# Antibody variants against a TfoX N-terminal domain-containing protein

The target is a TfoX N-terminal domain-containing protein from Bacteroidota.

Target sequence, possibly a single domain: MAYDEDLEKRLDAALNVFQKSISNYLSKKKMFGGLAIMYKGKMTVGIVKNDLMVRVVEGKMKDILKMDSVRPMDFTNRPLKEFIYVSSDGFKTEEELQNWIELGIEHAQNKLKQ

Starting antibody Fv, numbered sequentially along each chain: VH: QVQLQESGPGLVKPSETLSLTCTVSGFSMTSHYLHWVRQAPGKGLEWLGVIKRDLSTTYNTPFTSRLTISVDTSKNQFSLKLSSVTAADTAVYYCARGYKGVMSHWGQGTLVTVSS VL: EIVLTQSPDFQSVTPKEKVTITCRASQSVGNKLHWYQQKPDQSPKLLIKHAEYSFSGIPSRFSGSGSGTDFTLTINSLEAEDAATYYCQQSFSSILTFGQGTKLEIK

A model of the two together, with the target as the first chain:
């Protein structure tokens, strides 16, 4: 098993809270190492083992990375300036999980406007 | 509030086993990496090992035959056992927690002296 | 084993000066290099994680830079409370290592 299935259930429930103008364009894509949520074809958030993976607009990265539970994604020797991992203490509550999903959707919406 | 507190005997005889416990509060032990680090008097920091969220362990090379790190989630504790100690094992011992090798929170440290 | 070599071992500085401390790794560690402060008789305290990102609650006068093998901790406008020993630490390897430490004294 490549990712936390209980976290997937929480994610599914959180996605159902979004209004139809957003939720109609959300899709789930399973992958070898995890799970990703797509908004109009752009990755927003994902699950890798027990962690969330989140795309965050570059201007928010510095402040978000101050958080204990947040770390930058760097597994190719090249910095990925708009990707983070969030450990489970960073999404204990459903409100926290929803906030991460909103940041991922924000990133996808910004990319689509360009 | 995240807290870590080391406890155990301050004096251990040579050849015996050093045994320490770290009691934690304010976080789930299963969501973090849990480390032991030591510091000999007047010296730098030396990483001893880690127990990960999946309970697997990694020990620093000189300690692989002597060191055991374990966790008891029911007591909010993780422990260190270092066998066959000598005077070279005299140090302040710290427990710490973090994510992926970043040690964001540390205990206060406890001095262990190895002496006859 | 990845060896981290800090420079200088010791530095005596005046308040409000800019201080730089370097850490050189024996092989590339990417951005997996972290900085700690240890005041006398205290536990280490995380300052900078992943080369450049301040941990929560750290004063803005502390900053980090570098990647690969060469890293720098900078303290802008040093304060008397910054008298401490500073350690770098890498997490690229499954075996974690610290640099030997840099002791700062305030005149």
């Amino acid at each position: 098993m490549a990712y936390d299935e209980d976290l997937e259930k929480r994610l599914d429930a959180a996605l159902n809270v979004f209004q139809k103008s957003i939720s109609n364009y959300l899709s789930k894509k399973k992958m070898f190492g995890g799970l990703a949520i797509m908004y109009k074809g752009k990755m927003t958030v994902g699950i890798v083992k027990n962690d969330l993976m989140v795309r965050v607009v570059e201007g928010k990265m510095k402040d978000i990375l101050k958080m204990d539970s947040v770390r930058p994604m760097d597994f190719t020797n090249r910095p990925l300036k708009e990707f983070i991992y969030v450990s489970s203490d960073g999404f204990k509550t459903e409100e926290e999980l929803q906030n991460w999903i909103e940041l991922g959707i924000e990133h996808a919406q910004n990319k689509l406007k360009q | 509030q995240v807290q870590l507190q080391e406890s155990g005997p301050g004096l251990v005889k040579p050849s015996e086993t050093l045994s320490l416990t770290c009691t934690v509060s304010g976080f789930s032990m299963t969501s973090h990496y849990l480390h032991w680090v030591r510091q000999a008097p007047g010296k730098g920091l030396e990483w001893l090992g880690v127990i990960k969220r999946d309970l697997s362990t990694t020990y620093n090379t000189p300690f692989t035959s002597r060191l055991t790190i374990s966790v008891d989630t029911s007591k909010n504790q993780f422990s260190l056992k270092l066998s066959s100690v000598t005077a070279a094992d005299t140090a302040v011992y710290y427990c710490a927690r973090g994510y992926k090798g970043v040690m964001s929170h540390w205990g206060q440290g406890t001095l262990v002296t190895v002496s006859s | 084993e990845i060896v981290l070599t800090q420079s200088p071992d010791f530095q005596s500085v005046t308040p409000k000066e800019k201080v730089t401390i370097t850490c050189r790794a024996s092989q590339s560690v990417g951005n997996k290099l972290h900085w700690y402060q240890q005041k006398p008789d205290q536990s280490p305290k995380l300052l900078i994680k992943h080369a450049e990102y301040s941990f929560s609650g750290i004063p803005s006068r502390f900053s980090g830079s570098g990647s690969g093998t060469d890293f720098t901790l900078t303290i802008n406008s040093l304060e008397a409370e910054d008298a401490a020993t500073y350690y770098c630490q890498q997490s690229f390897s499954s075996i974690l290592t610290f640099g030997q430490g840099t002791k700062l004294e305030i005149k």

All structures and effects on binding are a prediction model's presumably reasonable estimates, not measurements.

## Design 1

What happens when heavy-chain R53K is combined with light-chain F55D?

The pair is predicted to be strongly deleterious, so the starting antibody remains the baseline. There, heavy-chain Arg53 forms a salt bridge with target Asp51, and light-chain Phe55 rests against target Asp68. The variant cannot be placed reliably on the target. Lysine may reach Asp51 less well, and the new aspartate may repel Asp68.

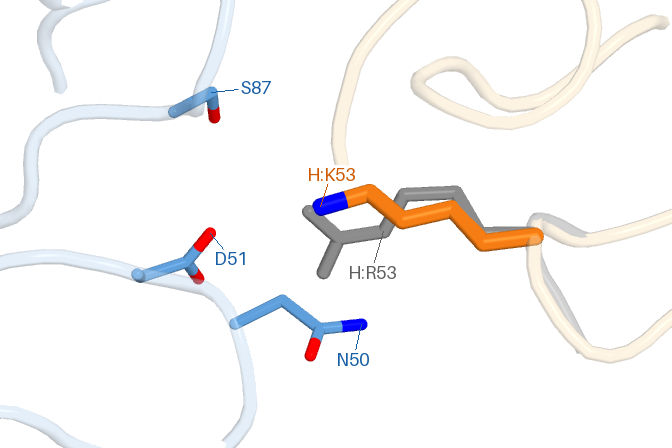
Heavy-chain R53K overlaid on the baseline pose, with the old side chain gray, the new one orange, and target Asn50, Asp51 and Ser87 blue. Each close-up shows one of several predicted models, with close polar atoms joined by dashes; the text follows the consensus of the predictions, so the two can differ.

## Design 2

How do light-chain K49P and S54T fare together?

They are predicted to be highly deleterious and are dropped. Light-chain Lys49, a framework residue, hydrogen-bonds to the backbone of target Leu65, Met67 and Val70, while light-chain Ser54 only grazes target Leu65 and Lys66. No dependable binding mode emerges for the variant. Proline cannot donate hydrogen bonds and restricts the backbone, making it the likelier cause.

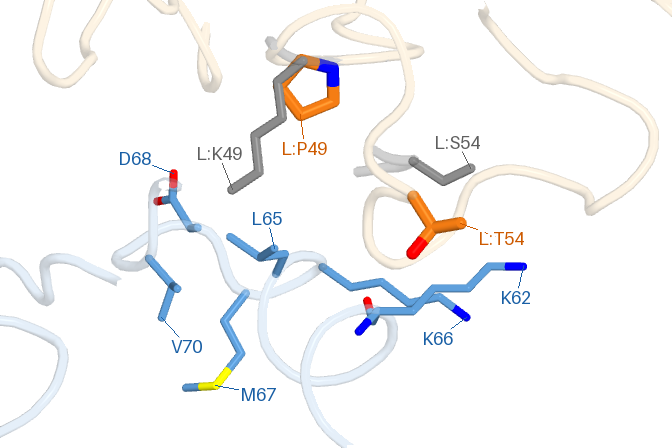
Light-chain K49P and S54T overlaid on the baseline pose near target Leu65, Lys66, Met67 and Val70.

## Design 3

What follows from heavy-chain Y99W with light-chain K49V?

A large deleterious effect is predicted, and the baseline stands. Heavy-chain Tyr99 in CDR-H3 lies against target loop residues Asp68, Ser69 and Ser87. The variant's placement is uncertain, but tryptophan could crowd this spot, and valine cannot make the hydrogen bonds of light-chain Lys49.

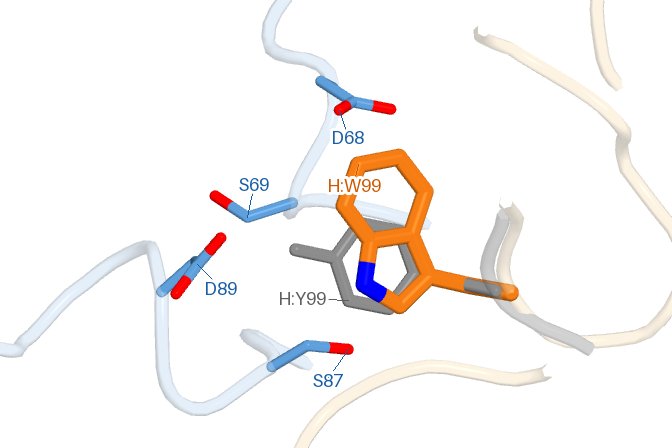
Heavy-chain Y99W superimposed on the baseline pose beside target Asp68, Ser69, Ser87 and Asp89.

## Design 4

How does the antibody respond to heavy-chain Y99V and light-chain H50N?

This combination is predicted to be severely deleterious and is set aside. Light-chain His50 normally sits against Arg71 and Pro72 on a target strand, but the variant has no trustworthy pose. Both mutations replace a ring with a smaller side chain, which may sacrifice close contact at either site.

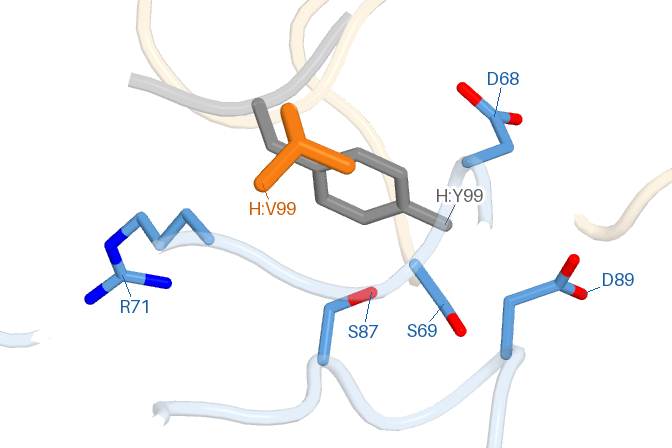
Heavy-chain Y99V with target Asp68, Ser69, Arg71, Ser87 and Asp89.

## Design 5

What is the effect of heavy-chain S104N plus light-chain S56I?

It is predicted to be strongly deleterious, so both serines stay. Heavy-chain Ser104 hydrogen-bonds to target Asp68, and light-chain Ser56 makes a backbone-to-backbone hydrogen bond with target Lys66. The new contacts cannot be assigned with confidence. Asparagine may be too long to bond as serine does, while branched isoleucine could shift the backbone away from Lys66.

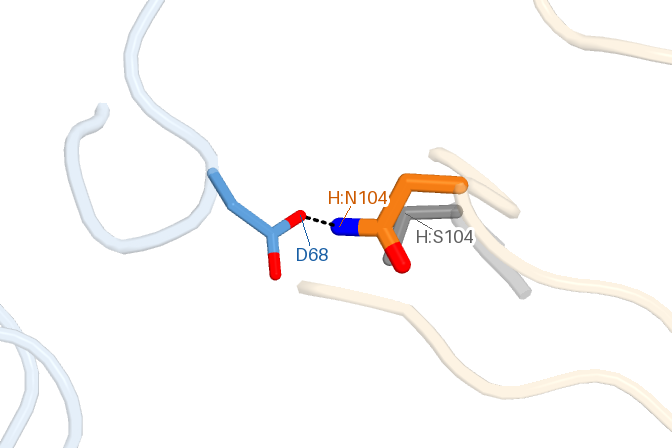
Heavy-chain S104N beside target Asp68.

## Design 6

What do the adjacent light-chain mutations F55V and S56K do?

Together they are predicted to be very deleterious, and neither is kept. The variant finds no convincing position on the target. Valine lacks the broad ring that light-chain Phe55 lays against target Asp68, and the new lysine may bring a like charge near target Lys66.

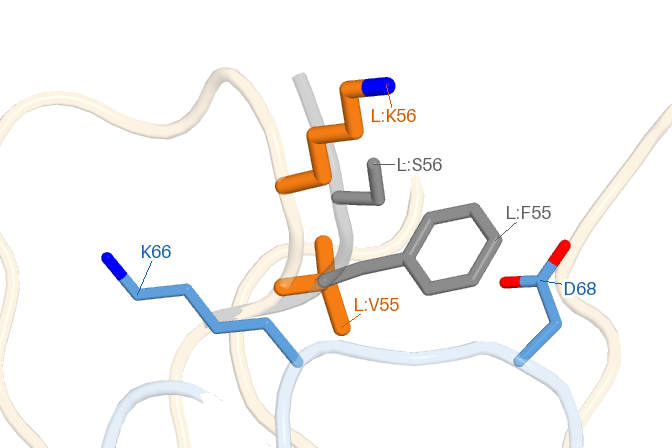
Light-chain F55V and S56K with target Lys66 and Asp68.

## Design 7

What happens with light-chain S54Q alone?

The mutation is predicted to be neutral, and the baseline is unchanged. Like serine, glutamine only brushes the target's helical residues Leu65 and Lys66. This polar exchange at the edge of the interface appears to gain and lose little.

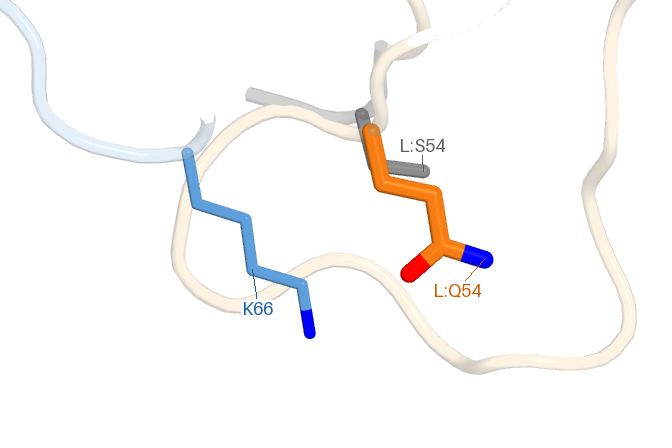
Light-chain S54Q near target Lys66.

## Design 8

How does a design with light-chain H50F and S54Y compare?

These mutations are predicted to be highly deleterious and are discarded. The modelled complex is too uncertain to show why. Phenylalanine could still offer target Arg71 and Pro72 a ring, but it is larger and less polar than histidine. Tyrosine might also be too bulky at the interface edge.

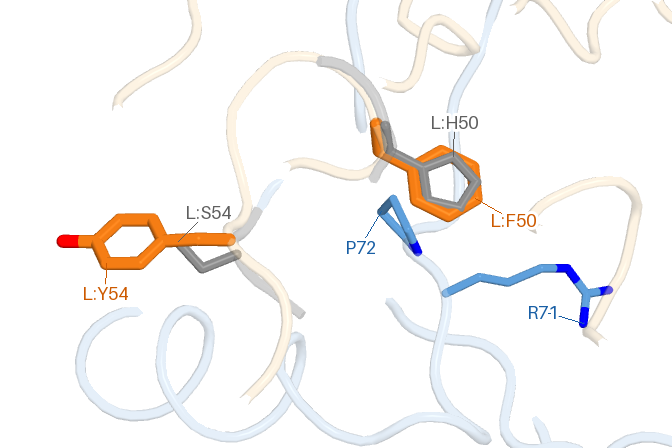
Light-chain H50F and S54Y with target Arg71 and Pro72.

## Design 9

What comes of pairing light-chain K49V with H50M?

The prediction is strongly deleterious, leaving the baseline in place. No reliable pose is found. Valine removes the amino group that bonds to the target backbone, and flexible methionine may cover target Arg71 and Pro72 less well than histidine does. Either change could be responsible.

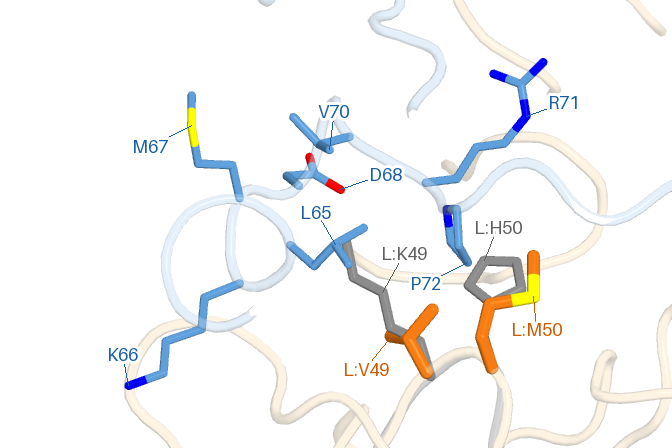
Light-chain K49V and H50M overlaid on the baseline pose near target Leu65, Met67, Val70, Arg71 and Pro72.

## Design 10

What does light-chain Y53M do?

This single mutation is predicted to be severely deleterious and is not retained. Light-chain Tyr53 nestles against target Leu65 and Pro72, whereas the methionine variant cannot be positioned confidently. Hydrophobicity alone seems insufficient here: a broad, rigid ring probably spans these nonpolar residues better.

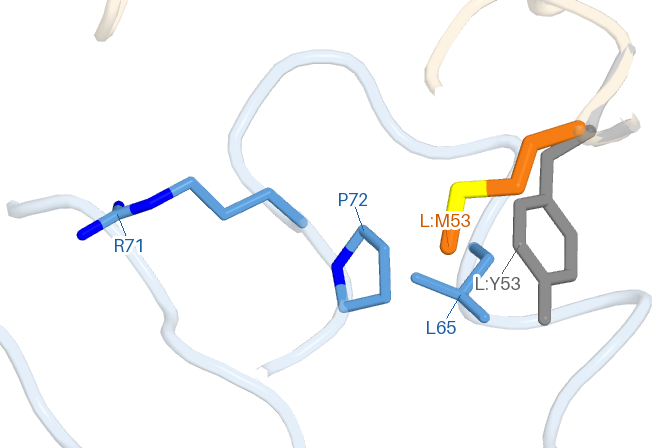
Light-chain Y53M superimposed on the baseline pose beside target Leu65, Arg71 and Pro72.

## Design 11

How does heavy-chain Y99H fare?

It is predicted to be strongly beneficial and becomes the new baseline. Where tyrosine simply lies against target Asp68, Ser69 and Ser87, histidine keeps contact with Asp68 and Ser87 and adds hydrogen bonds to target Ser87 and Asp89. A compact ring bearing polar nitrogens seems well suited to this patch of serines and aspartates.

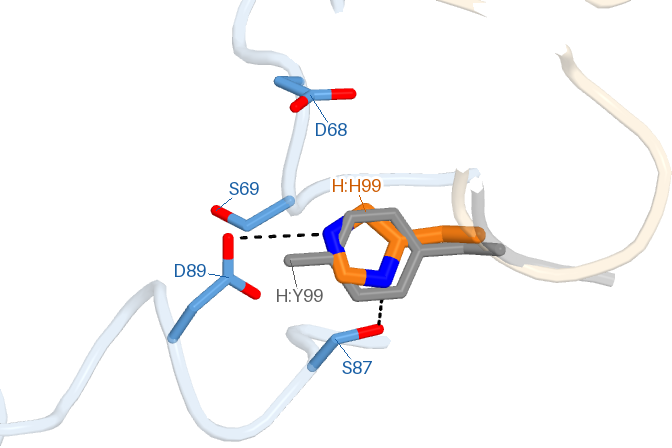
Heavy-chain Y99H among target Asp68, Ser69, Ser87 and Asp89.

## Design 12

What is the effect of light-chain K49W by itself?

Tryptophan is predicted to be highly deleterious, so lysine stays. The variant lacks a credible pose. A bulky indole presumably cannot reproduce the way lysine's slender, charged tip reaches the backbone of target Leu65, Met67 and Val70. This supports the idea that losing light-chain Lys49 contributes to the results of designs 2, 3 and 9.

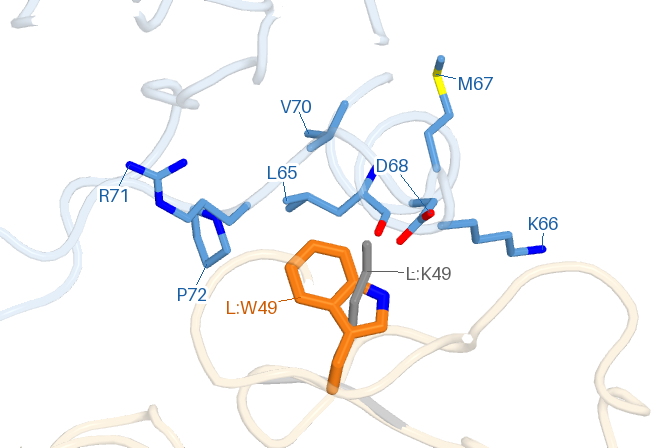
Light-chain K49W overlaid on the baseline pose near target Leu65, Lys66, Met67 and Val70.

## Design 13

What happens when heavy-chain K100Y accompanies light-chain N31G?

The pair is predicted to be beneficial, and both enter the baseline. Heavy-chain Lys100 holds a positive charge close to target Arg71. Tyrosine keeps that contact without the likely repulsion and hydrogen-bonds to target Asp51. Light-chain Asn31 only skims target Pro72, Asp74 and Pro79, whereas glycine bonds to Asp74 through its backbone, perhaps by allowing a closer approach. Either mutation, or both, may supply the gain.

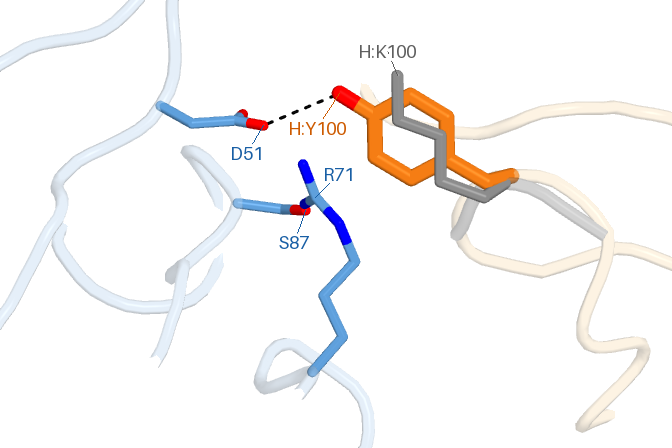
Heavy-chain K100Y with target Asp51, Arg71 and Ser87.

## Design 14

How do heavy-chain S31R and light-chain S54Q affect this baseline?

A beneficial effect is predicted, and both are carried forward. Heavy-chain Ser31 hardly reaches the target's helical Ser88 and Asp89. Arginine hydrogen-bonds to the side chain and backbone of Ser88 and lies along target Asp89 and Lys92. Meanwhile, heavy-chain His32 loses its hydrogen bond to target Asp89, and heavy-chain His99 loses those to target Ser87 and Asp89.

Light-chain Gln54 still only grazes target Leu65 and Lys66. Its neutrality in design 7 points toward arginine as the source of the gain, although that comparison uses an earlier baseline.

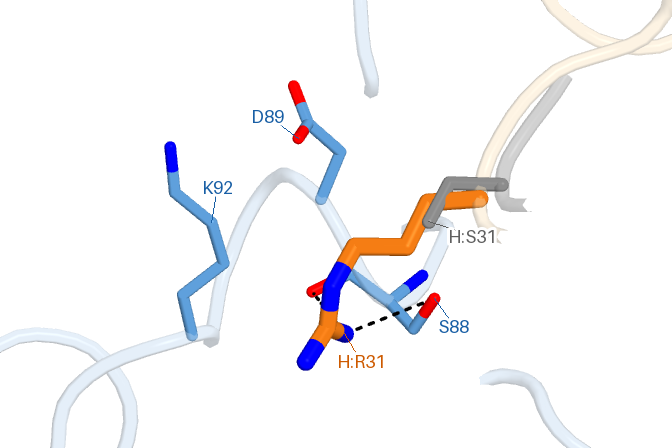
Heavy-chain S31R beside target Ser88, Asp89 and Lys92.

## Design 15

What results from heavy-chain Y100F and S104T?

These mutations are predicted to be strongly deleterious and are dropped. Heavy-chain Phe100 still rests on target Arg71 but, lacking a hydroxyl, loses the hydrogen bond to target Asp51. Heavy-chain Thr104 keeps the bond to target Asp68 and also presses against it. The missing hydroxyl is a plausible cause, though crowding by threonine's methyl group cannot be excluded.

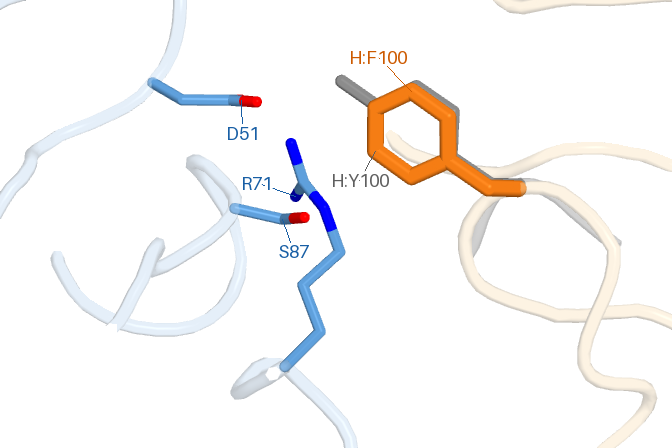
Heavy-chain Y100F with target Asp51, Arg71 and Ser87.

## Design 16

What does the charge reversal heavy-chain R31D do?

It is predicted to be neutral, and the baseline keeps arginine. Aspartate gives up the bond to the backbone of target Ser88 but retains the side-chain bond, touches target Asp89 and forms a salt bridge with target Lys92. Heavy-chain His32 and His99 also regain their hydrogen bonds to Asp89. These exchanges seem to balance, suggesting that polar contact matters more here than the sign of the charge.

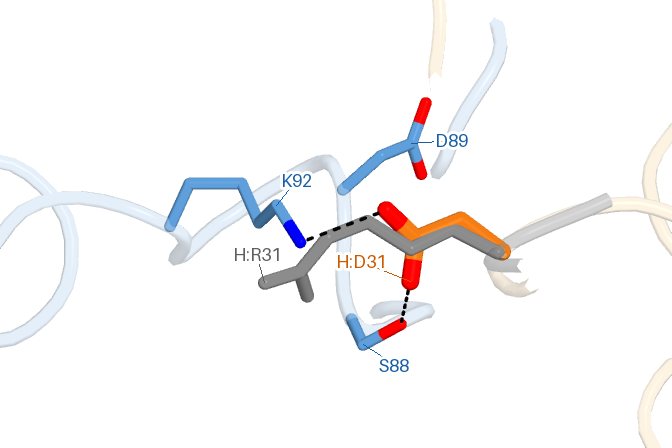
Heavy-chain R31D beside target Ser88, Asp89 and Lys92.

## Design 17

How does heavy-chain H105F fare alongside light-chain H50E?

The combination is predicted to be very deleterious and is not adopted. Heavy-chain residue 105 scarcely meets target Asp68 with either side chain. Light-chain Glu50 keeps contact with target Pro72 but loses Arg71, despite their opposite charges, and light-chain Gly31 loses its bond to target Asp74. The contacts suggest that H50E is the costlier mutation, though it is not tested alone.

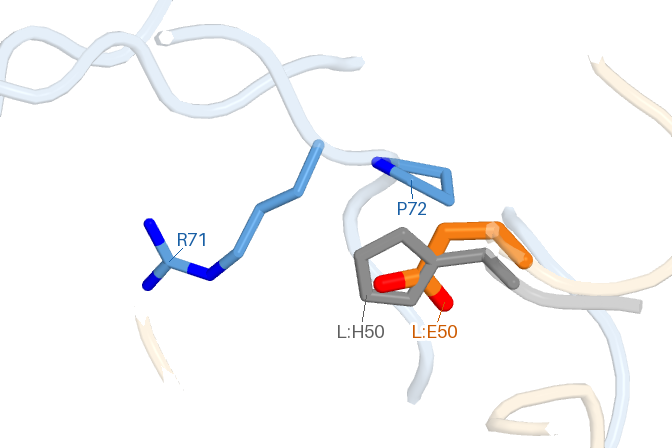
Light-chain H50E with target Arg71 and Pro72.

## The final design and what the target favors

Design 14 is the best overall. It carries heavy-chain S31R, Y99H and K100Y with light-chain N31G and S54Q, a set predicted to be strongly beneficial relative to the start, and its interface is modelled with confidence.

Final sequence: VH: QVQLQESGPGLVKPSETLSLTCTVSGFSMTRHYLHWVRQAPGKGLEWLGVIKRDLSTTYNTPFTSRLTISVDTSKNQFSLKLSSVTAADTAVYYCARGHYGVMSHWGQGTLVTVSS VL: EIVLTQSPDFQSVTPKEKVTITCRASQSVGGKLHWYQQKPDQSPKLLIKHAEYQFSGIPSRFSGSGSGTDFTLTINSLEAEDAATYYCQQSFSSILTFGQGTKLEIK

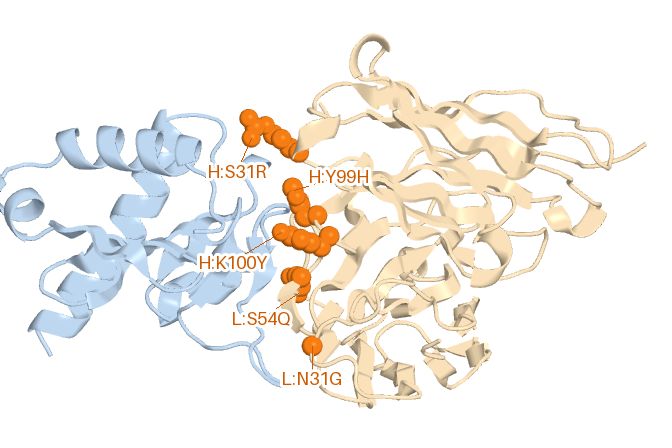
The final complex, with the target pale blue, the antibody pale orange and side chains that differ from the start as orange spheres.

On the light chain, the predictions favor Lys49 for bonding to the target backbone and aromatic Tyr53 over target Leu65 and Pro72. They also support keeping light-chain His50 against target Arg71 and Pro72, Phe55 against target Asp68 and Ser56 beside target Lys66, although these are changed only in pairs. Light-chain Gly31 offers its backbone to target Asp74, and light-chain position 54 accepts serine or glutamine.

On the heavy chain, they favor a compact polar ring, histidine, at 99 and a side chain of either charge at 31 that engages target Ser88, Asp89 and Lys92. Paired mutations suggest tyrosine at 100, spanning target Asp51 and Arg71, and a small hydrogen-bonding serine at 104. Heavy-chain Arg53 and Arg97 form salt bridges with target Asp51 and Asp68 respectively, though Arg97 is never varied.

The predictions argue most directly against replacing light-chain Lys49 or Tyr53. More tentatively, they discourage placing like charges beside target Asp68 or Arg71 and removing the hydroxyl that reaches target Asp51.